Target, a DUF4426 domain-containing protein from Xanthomonadaceae: MLRAASGAAPGLLLAALMLAGCGGATPPEGHANATMQEAAVTAGDVSIRASVVPTASLNPAVADRYGIPPGPGSVMLLVGVRQGPPMREAALPARISATATDLRGVRSRIEMREIRTGDLVDYVGTLRMRPPETLRFELQVEHAAGAPSRLTFSRDIYPQP

Starting design, a 63-residue minibinder: SKEEEEKEAVKIYFKLLKILTEAEKRAAKGDKEGKKIAEIPEPIVKELQKKYHRPITKYLGQN

Predicted structure:
Amino acid sequence: MLRAASGAAPGLLLAALMLAGCGGATPPEGHANATMQEAAVTAGDVSIRASVVPTASLNPAVADRYGIPPGPGSVMLLVGVRQGPPMREAALPARISATATDLRGVRSRIEMREIRTGDLVDYVGTLRMRPPETLRFELQVEHAAGAPSRLTFSRDIYPQP
Amino acid sequence: SKEEEEKEAVKIYFKLLKILTEAEKRAAKGDKEGKKIAEIPEPIVKELQKKYHRPITKYLGQN
Repeated sequence: MLRAASGAAPGLLLAALMLAGCGGATPPEGHANATMQEAAVTAGDVSIRASVVPTASLNPAVADRYGIPPGPGSVMLLVGVRQGPPMREAALPARISATATDLRGVRSRIEMREIRTGDLVDYVGTLRMRPPETLRFELQVEHAAGAPSRLTFSRDIYPQP
Repeated sequence: SKEEEEKEAVKIYFKLLKILTEAEKRAAKGDKEGKKIAEIPEPIVKELQKKYHRPITKYLGQN
């Protein structure tokens, strides 16, 4: 009974790992999925991730570093563009065109700028708006690793307490 | 737990980010002490951002 592990070994474990691998390839984060979920798209080894955060609730250190004054009538759009295998991704320089459209069909352009922390690069922009509001974001991301990437998602923005 | 570990790492990240940002502002004005101070938190901030990228993003809007 001391070495009963031989029967549980290779084939079943490999099958389980392959199933977990398939299910885990790009799992959404299992927390705050409905409200704080990153929007993401992957093409080849390029991944693009976007988050929308009301500026009134930004951590003060983040607001200061990003040069974003917190306020009740704006959101931050944060976009990361990475290239490479998981765990060894590197920042991929990009040119980002971003718009937000409200439920009335009014489109607003979001000016994006580059923020560096060492060799990590993110892109940030702000948009004035009046909560509560539903916004549809459309991103076109131009980079040297291939055809431009597109990412479209919607967010419901609520007044902050 | 993993959630508690992540929350603690994110708290440390934001504290170090504040120190780094202030030191970099001093250095940009030509203050040599600012550059020396930045050398301590900068590598740690980079490693925390790399390792805890998703939890950090989750907590960007929580003070």

The binder's first helix lies against a helical stretch of the target that includes Ala61, Val62, Asp64 and Arg65. Its second helix reaches the target's Gly118, Asp119 and Leu120, and its tail pairs with the backbone of target Asn59. All structures here are computed, and every statement about binding is drawn from them without experimental measurement.

## Mutant 1: Glu24

The first mutant has arginine in place of binder Glu24, which forms a salt bridge with target Arg65. It is predicted to bind much worse than the starting design, and no reliable pose emerges. The replacement probably turns an attraction into a repulsion between two positive side chains.

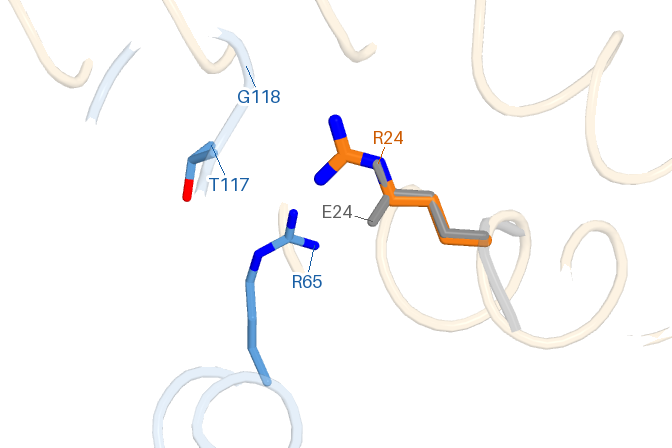
Arginine in place of Glu24, overlaid on the earlier pose near target Arg65, with the old side chain gray, the new one orange and target residues blue. The close-ups each come from a single predicted structure, whose polar contacts are dashed; the discussion ignores those that don't recur across predictions.

## Mutant 2: Thr57

Isoleucine goes in place of binder Thr57, which only grazes target Glu38 and Ser51. Predicted binding is essentially unchanged. The isoleucine rests against target Leu78, but this nonpolar contact apparently adds little, and the threonine stays.

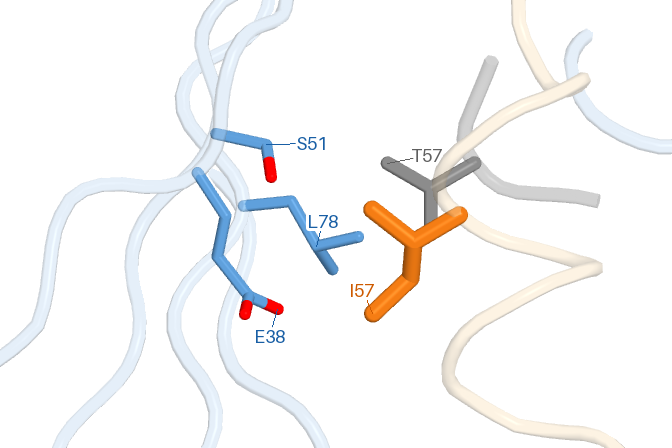
Isoleucine in place of Thr57, with target Glu38, Ser51 and Leu78.

## Mutant 3: Lys58

This mutant carries glutamate in place of binder Lys58, a second-helix residue with no persistent target contact. The replacement is expected to hurt badly, and the complex cannot be modelled with confidence. Direct contacts do not explain this, although the charge reversal may disturb the binder's fold or longer-range electrostatics.

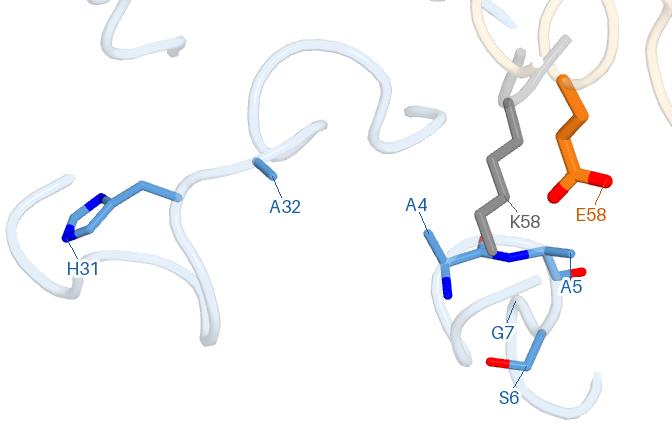
Glutamate in place of Lys58, with target residues including Ala4, Ser6 and His31.

## Mutant 4: Ala9

Methionine is put in place of binder Ala9, which makes no lasting contact with the target. The change is predicted to be harmless, though no help, and is not kept. Methionine also fails to engage the target, suggesting that this position lies outside the interface.

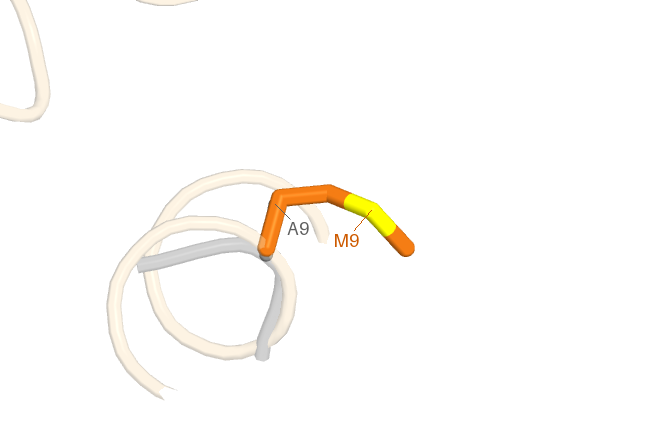
Methionine in place of Ala9, with no target residue near enough to draw.

## Mutant 5: Glu42

Leucine takes the place of binder Glu42, which sits in the second helix without a steady partner on the target. This is predicted to strengthen binding greatly, and the mutant becomes the working design.

Leu42 packs against target Thr117 and Gly118. Binder Leu20 also gains contact with target Arg65, binder Lys46 with target Leu120, and binder Gln49 hydrogen-bonds to target Asp122. A nonpolar side chain probably settles against this loop more readily than glutamate, which is costly to strip of water and brings negative charge toward target Asp119.

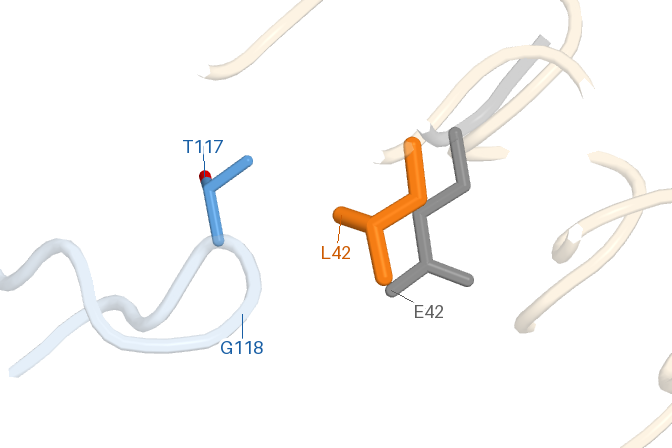
Leucine in place of Glu42, with target Thr117 and Gly118.

## Mutant 6: Phe14

Here isoleucine stands in place of binder Phe14, whose ring packs against target Asn59 and Val62. The mutant is predicted to bind worse than the working design. Isoleucine still touches Asn59 but misses Val62, and the pose shifts. Binder Lys18 takes over from Leu17 against target Ala61, and binder His53 leaves target Arg49. The smaller, branched side chain seems unable to span the surface that the ring covers.

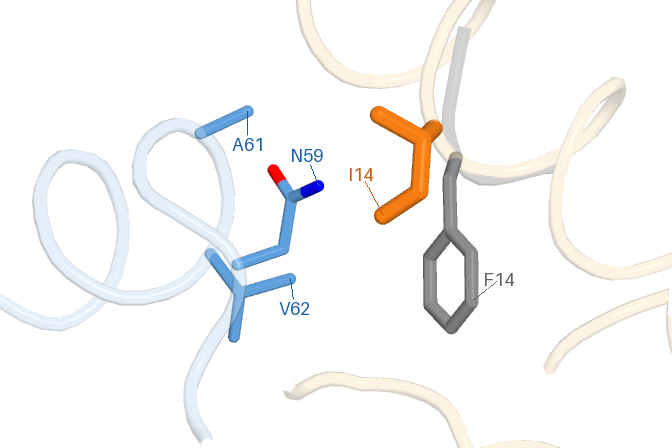
Isoleucine in place of Phe14, with target Asn59, Ala61 and Val62.

## Mutant 7: Gly61

In the binder's tail, glutamine goes in place of Gly61, whose backbone hydrogen-bonds to target Ser57. The replacement is predicted to be very harmful and leaves no dependable pose. The tail may need a backbone shape that glycine adopts easily, or there may be no room for a side chain.

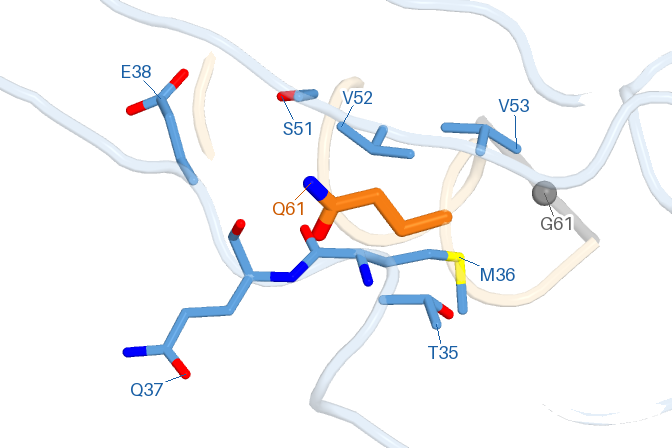
Glutamine in place of Gly61, overlaid on the earlier pose near target Met36, Glu38, Ser51 and Val53.

## Mutant 8: Lys46

This mutant has glutamate in place of binder Lys46, which forms a salt bridge with target Asp119 and packs against target Thr117 and Leu120. Binding is predicted to stay about the same, and the lysine is retained.

Glutamate lies against target Gly118 and Leu120 and hydrogen-bonds to the backbone of Asp119, while binder His53 loses contact with target Arg49. The new hydrogen bond may offset the lost salt bridge and the closeness of two negative charges.

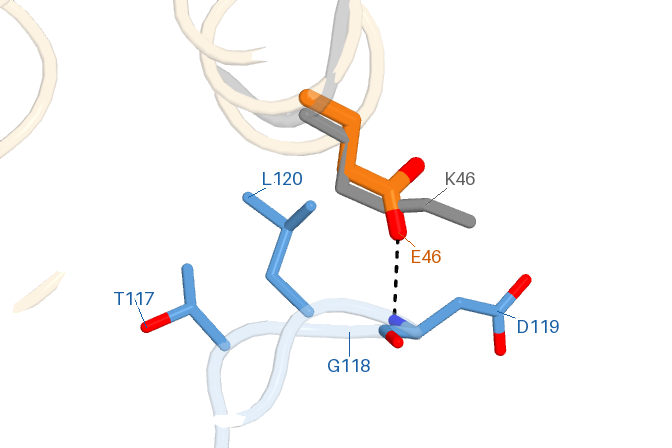
Glutamate in place of Lys46, with target Thr117, Gly118, Asp119 and Leu120.

## Mutant 9: Phe14

Valine is tested in place of binder Phe14, the ring that covers target Asn59 and Val62. It is predicted to weaken binding sharply. Only the Asn59 contact survives, and the binder shifts, separating its Leu17 from target Ala61 and its His53 from target Arg49. Valine is smaller than isoleucine and fares worse, consistent with a need for bulk here.

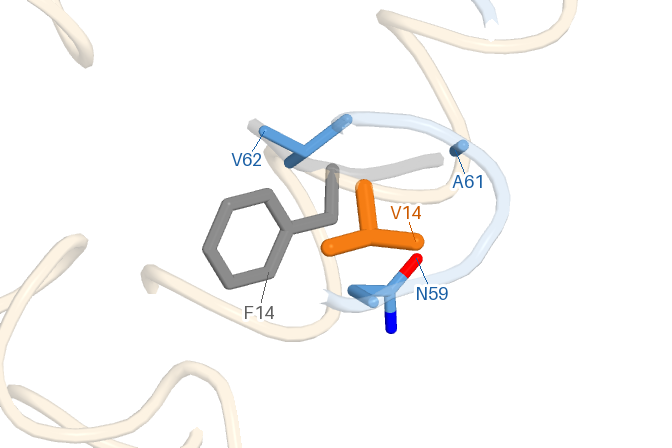
Valine in place of Phe14, with target Asn59, Ala61 and Val62.

## Mutant 10: Leu17

Methionine goes in place of binder Leu17, which nestles against target Ala61, Val62 and Arg65. The mutant is predicted to bind far worse. Methionine touches only Arg65, and as the pose moves, binder Gln49, Lys50 and His53 lose contacts with target Asp122, Leu120 and Arg49, respectively. Nonpolar character alone appears insufficient, and leucine's branched shape probably helps seat the whole binder.

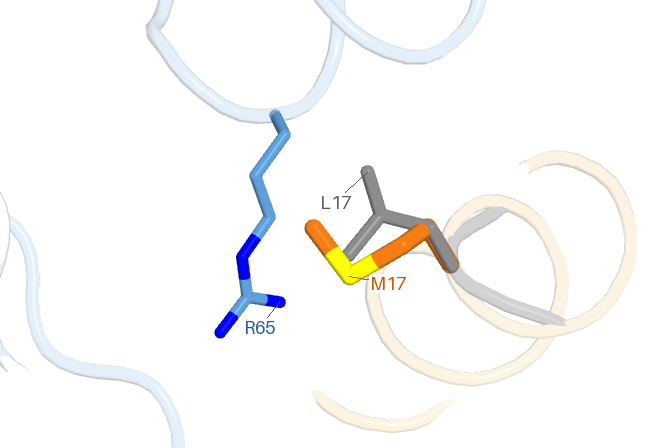
Methionine in place of Leu17, with target Arg65 and the old binder overlaid on the new pose.

## Mutant 11: Lys58

Arginine is put in place of binder Lys58, which in the working design just brushes target Met36. The replacement is expected neither to help nor to hurt, and is not adopted. Arginine finds no stable target partner. Set beside the glutamate result, this suggests that charge matters here more than any particular contact.

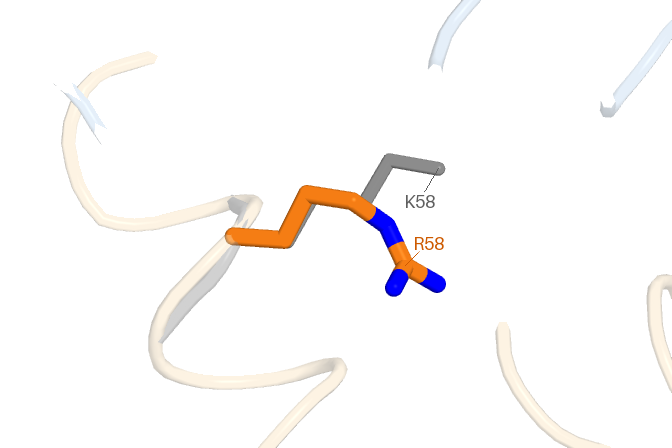
Arginine in place of Lys58, with the old binder overlaid on the new pose and no target residue within drawing range.

## Mutant 12: His53

This mutant carries arginine in place of binder His53, which hydrogen-bonds to target Glu38 and packs against both Glu38 and target Arg49. It is predicted to bind better and becomes the working design, retaining Leu42. Arginine forms a salt bridge with Glu38 and still lies against Arg49. Its reach and its attraction to the glutamate probably outweigh the neighbouring positive charge.

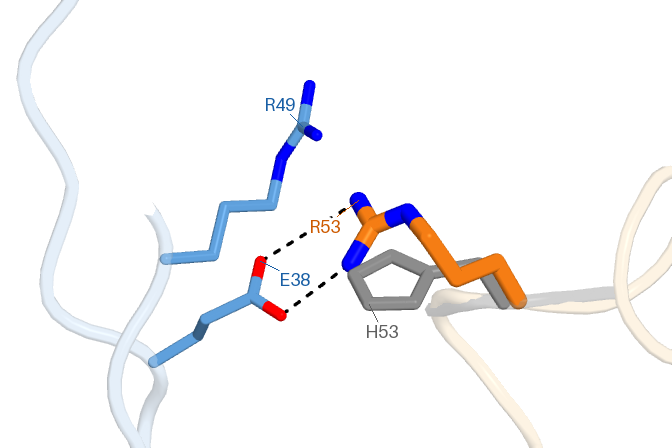
Arginine in place of His53, with target Glu38 and Arg49.

## Mutant 13: Thr21

Glutamine takes the place of binder Thr21, which both hydrogen-bonds to and packs against target Arg65. A large weakening of binding is predicted, with no trustworthy pose. Glutamine can also form hydrogen bonds, but it is likely too long to reproduce threonine's close fit.

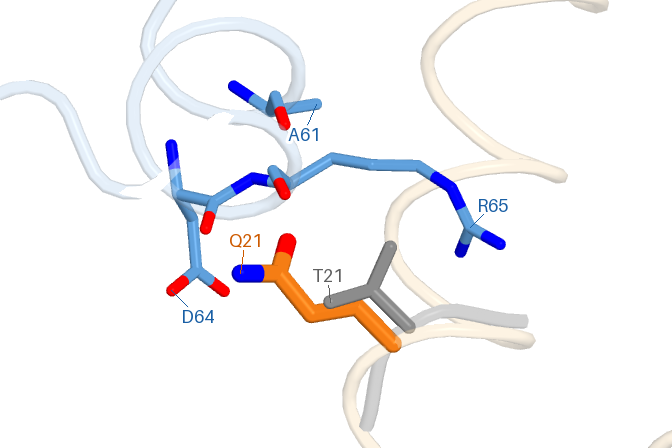
Glutamine in place of Thr21, overlaid on the earlier pose near target Ala61, Asp64 and Arg65.

## Mutant 14: Phe14

Glutamate stands in place of binder Phe14, which rests on target Asn59 and Val62. This is expected to hurt severely, and the binder's position becomes uncertain. The replacement removes the ring and probably forces a charge against nonpolar Val62. All three substitutes point to a preference for a large hydrophobic side chain.

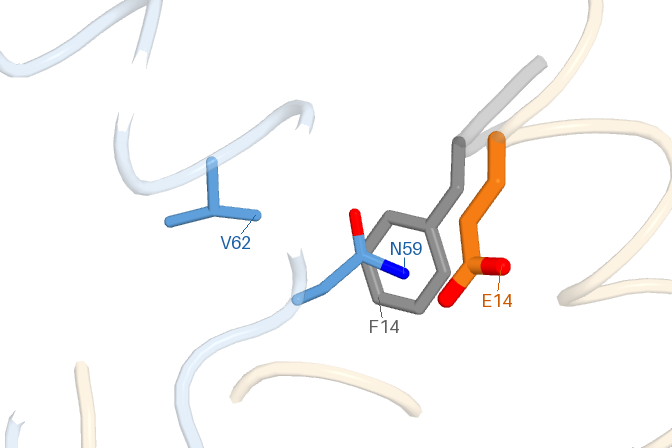
Glutamate in place of Phe14, overlaid on the earlier pose near target Asn59 and Val62.

## Mutant 15: Arg53

Tyrosine goes in place of binder Arg53, which pairs with target Glu38 and lies against the like-charged target Arg49. The replacement is predicted to be helpful, and this mutant becomes the working design.

Tyrosine gives up the salt bridge and packs against target Arg82 and Leu120. Binder Lys46 gains packing with target Gly118 and Asp119, and binder Gln49 gains a hydrogen bond to the backbone of target Thr117. Meanwhile, binder Leu42 leaves target Thr117 and Gly118, and binder Leu20 leaves target Arg65. Both arginine and tyrosine reach farther than histidine, and the neutral ring may do better still by offering a broad packing surface without repelling the target's arginines.

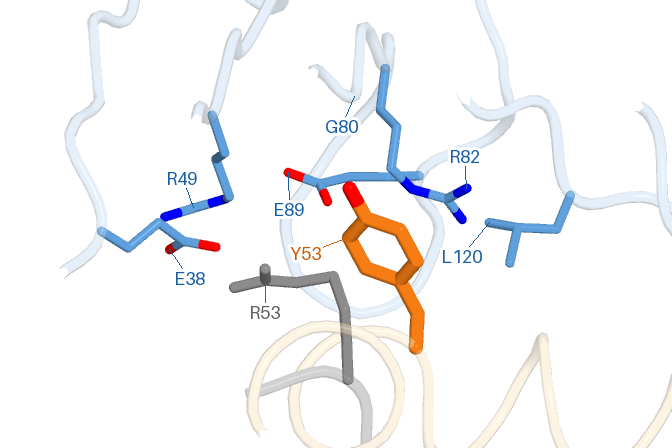
Tyrosine in place of Arg53, with target residues including Glu38, Arg49, Arg82 and Leu120.

## Mutant 16: Gln49

This mutant has glutamate in place of binder Gln49, which hydrogen-bonds to the backbone of target Thr117, Asp119 and Leu120 and packs against Leu120. It is predicted to bind much worse.

Glutamate lies against target Thr117, Gly118 and Leu120 but keeps only the hydrogen bond to Asp119. Binder Lys46 regains its salt bridge, binder Leu17 trades target Ala61 for Thr117, and binder Asn63 leaves target Asn59. The likely cause is that glutamine's amide both donates and accepts hydrogen bonds, whereas a carboxylate only accepts them.

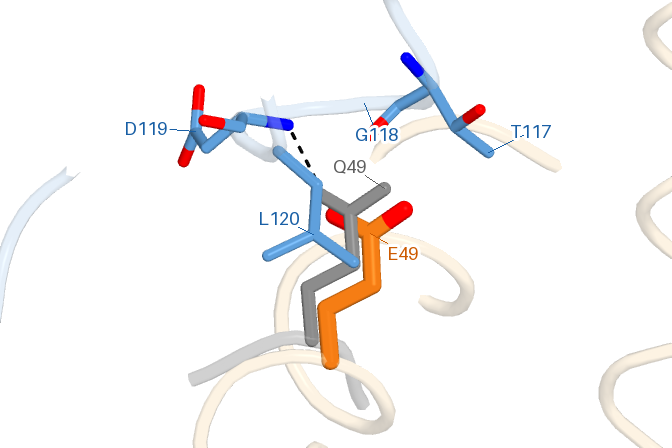
Glutamate in place of Gln49, with target Thr117, Gly118, Asp119 and Leu120.

## Mutant 17: Lys46

Glutamate is again put in place of binder Lys46, which now packs against target Gly118 and Asp119. The replacement is predicted to weaken binding, so the lysine stays.

As before, glutamate touches target Gly118 and Leu120 and hydrogen-bonds to the backbone of Asp119, close to that residue's negative charge. Binder Leu20, Leu42 and Gln49 recover earlier contacts, but Gln49 loses its backbone bonds to target Thr117 and Asp119, and binder Tyr53 leaves target Arg82. A replacement that looked neutral alongside His53 thus seems to disrupt the arrangement that comes with Tyr53.

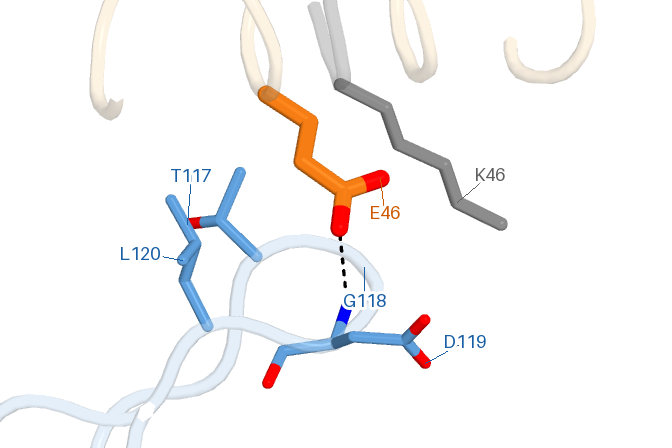
Glutamate in place of Lys46 in the Tyr53 design, with target Thr117, Gly118, Asp119 and Leu120.

## The resulting design

The best design overall is mutant 15, with leucine in place of Glu42 and tyrosine in place of His53. It is predicted to bind far better than the starting design, through a confidently modelled interface.

Its sequence: SKEEEEKEAVKIYFKLLKILTEAEKRAAKGDKEGKKIAEIPLPIVKELQKKYYRPITKYLGQN

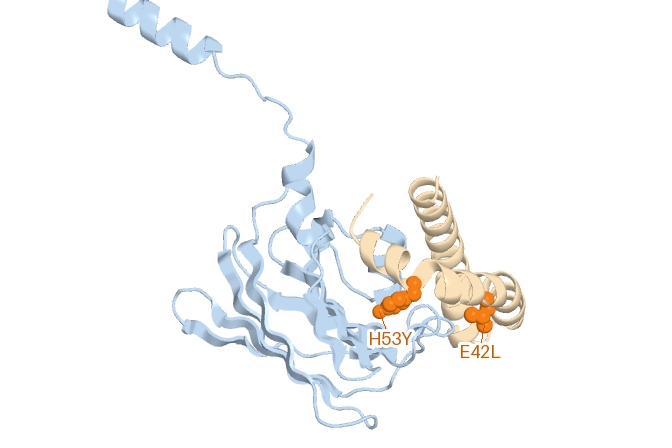
The whole final complex, with the target pale blue, the binder pale orange and the side chains that differ from the start as orange spheres.

## What the predictions favor

Against the target's helical stretch, the predictions favor closely fitted side chains on the binder's first helix. Position 14 suits a large hydrophobic ring over target Asn59 and Val62, and position 17 suits leucine. Target Arg65 is best met by a compact hydrogen-bonding residue at 21 and a negative charge at 24.

On the binder's second helix, they favor glutamine at 49 to engage the backbone of the target loop, and tyrosine at 53 against target Arg82 and Leu120. Leucine is preferred to glutamate at 42, although its direct contacts do not persist in the final model. In the tail, Leu60 pairs with the backbone of target Asn59, and glycine is favored at 61.

The changes to avoid are smaller or charged residues at binder position 14, longer side chains at 17 and 21, and a positive charge at 24. Glutamate is also disfavored at 49, at 58 despite the lack of a clear contact, and at 46 once Tyr53 is present.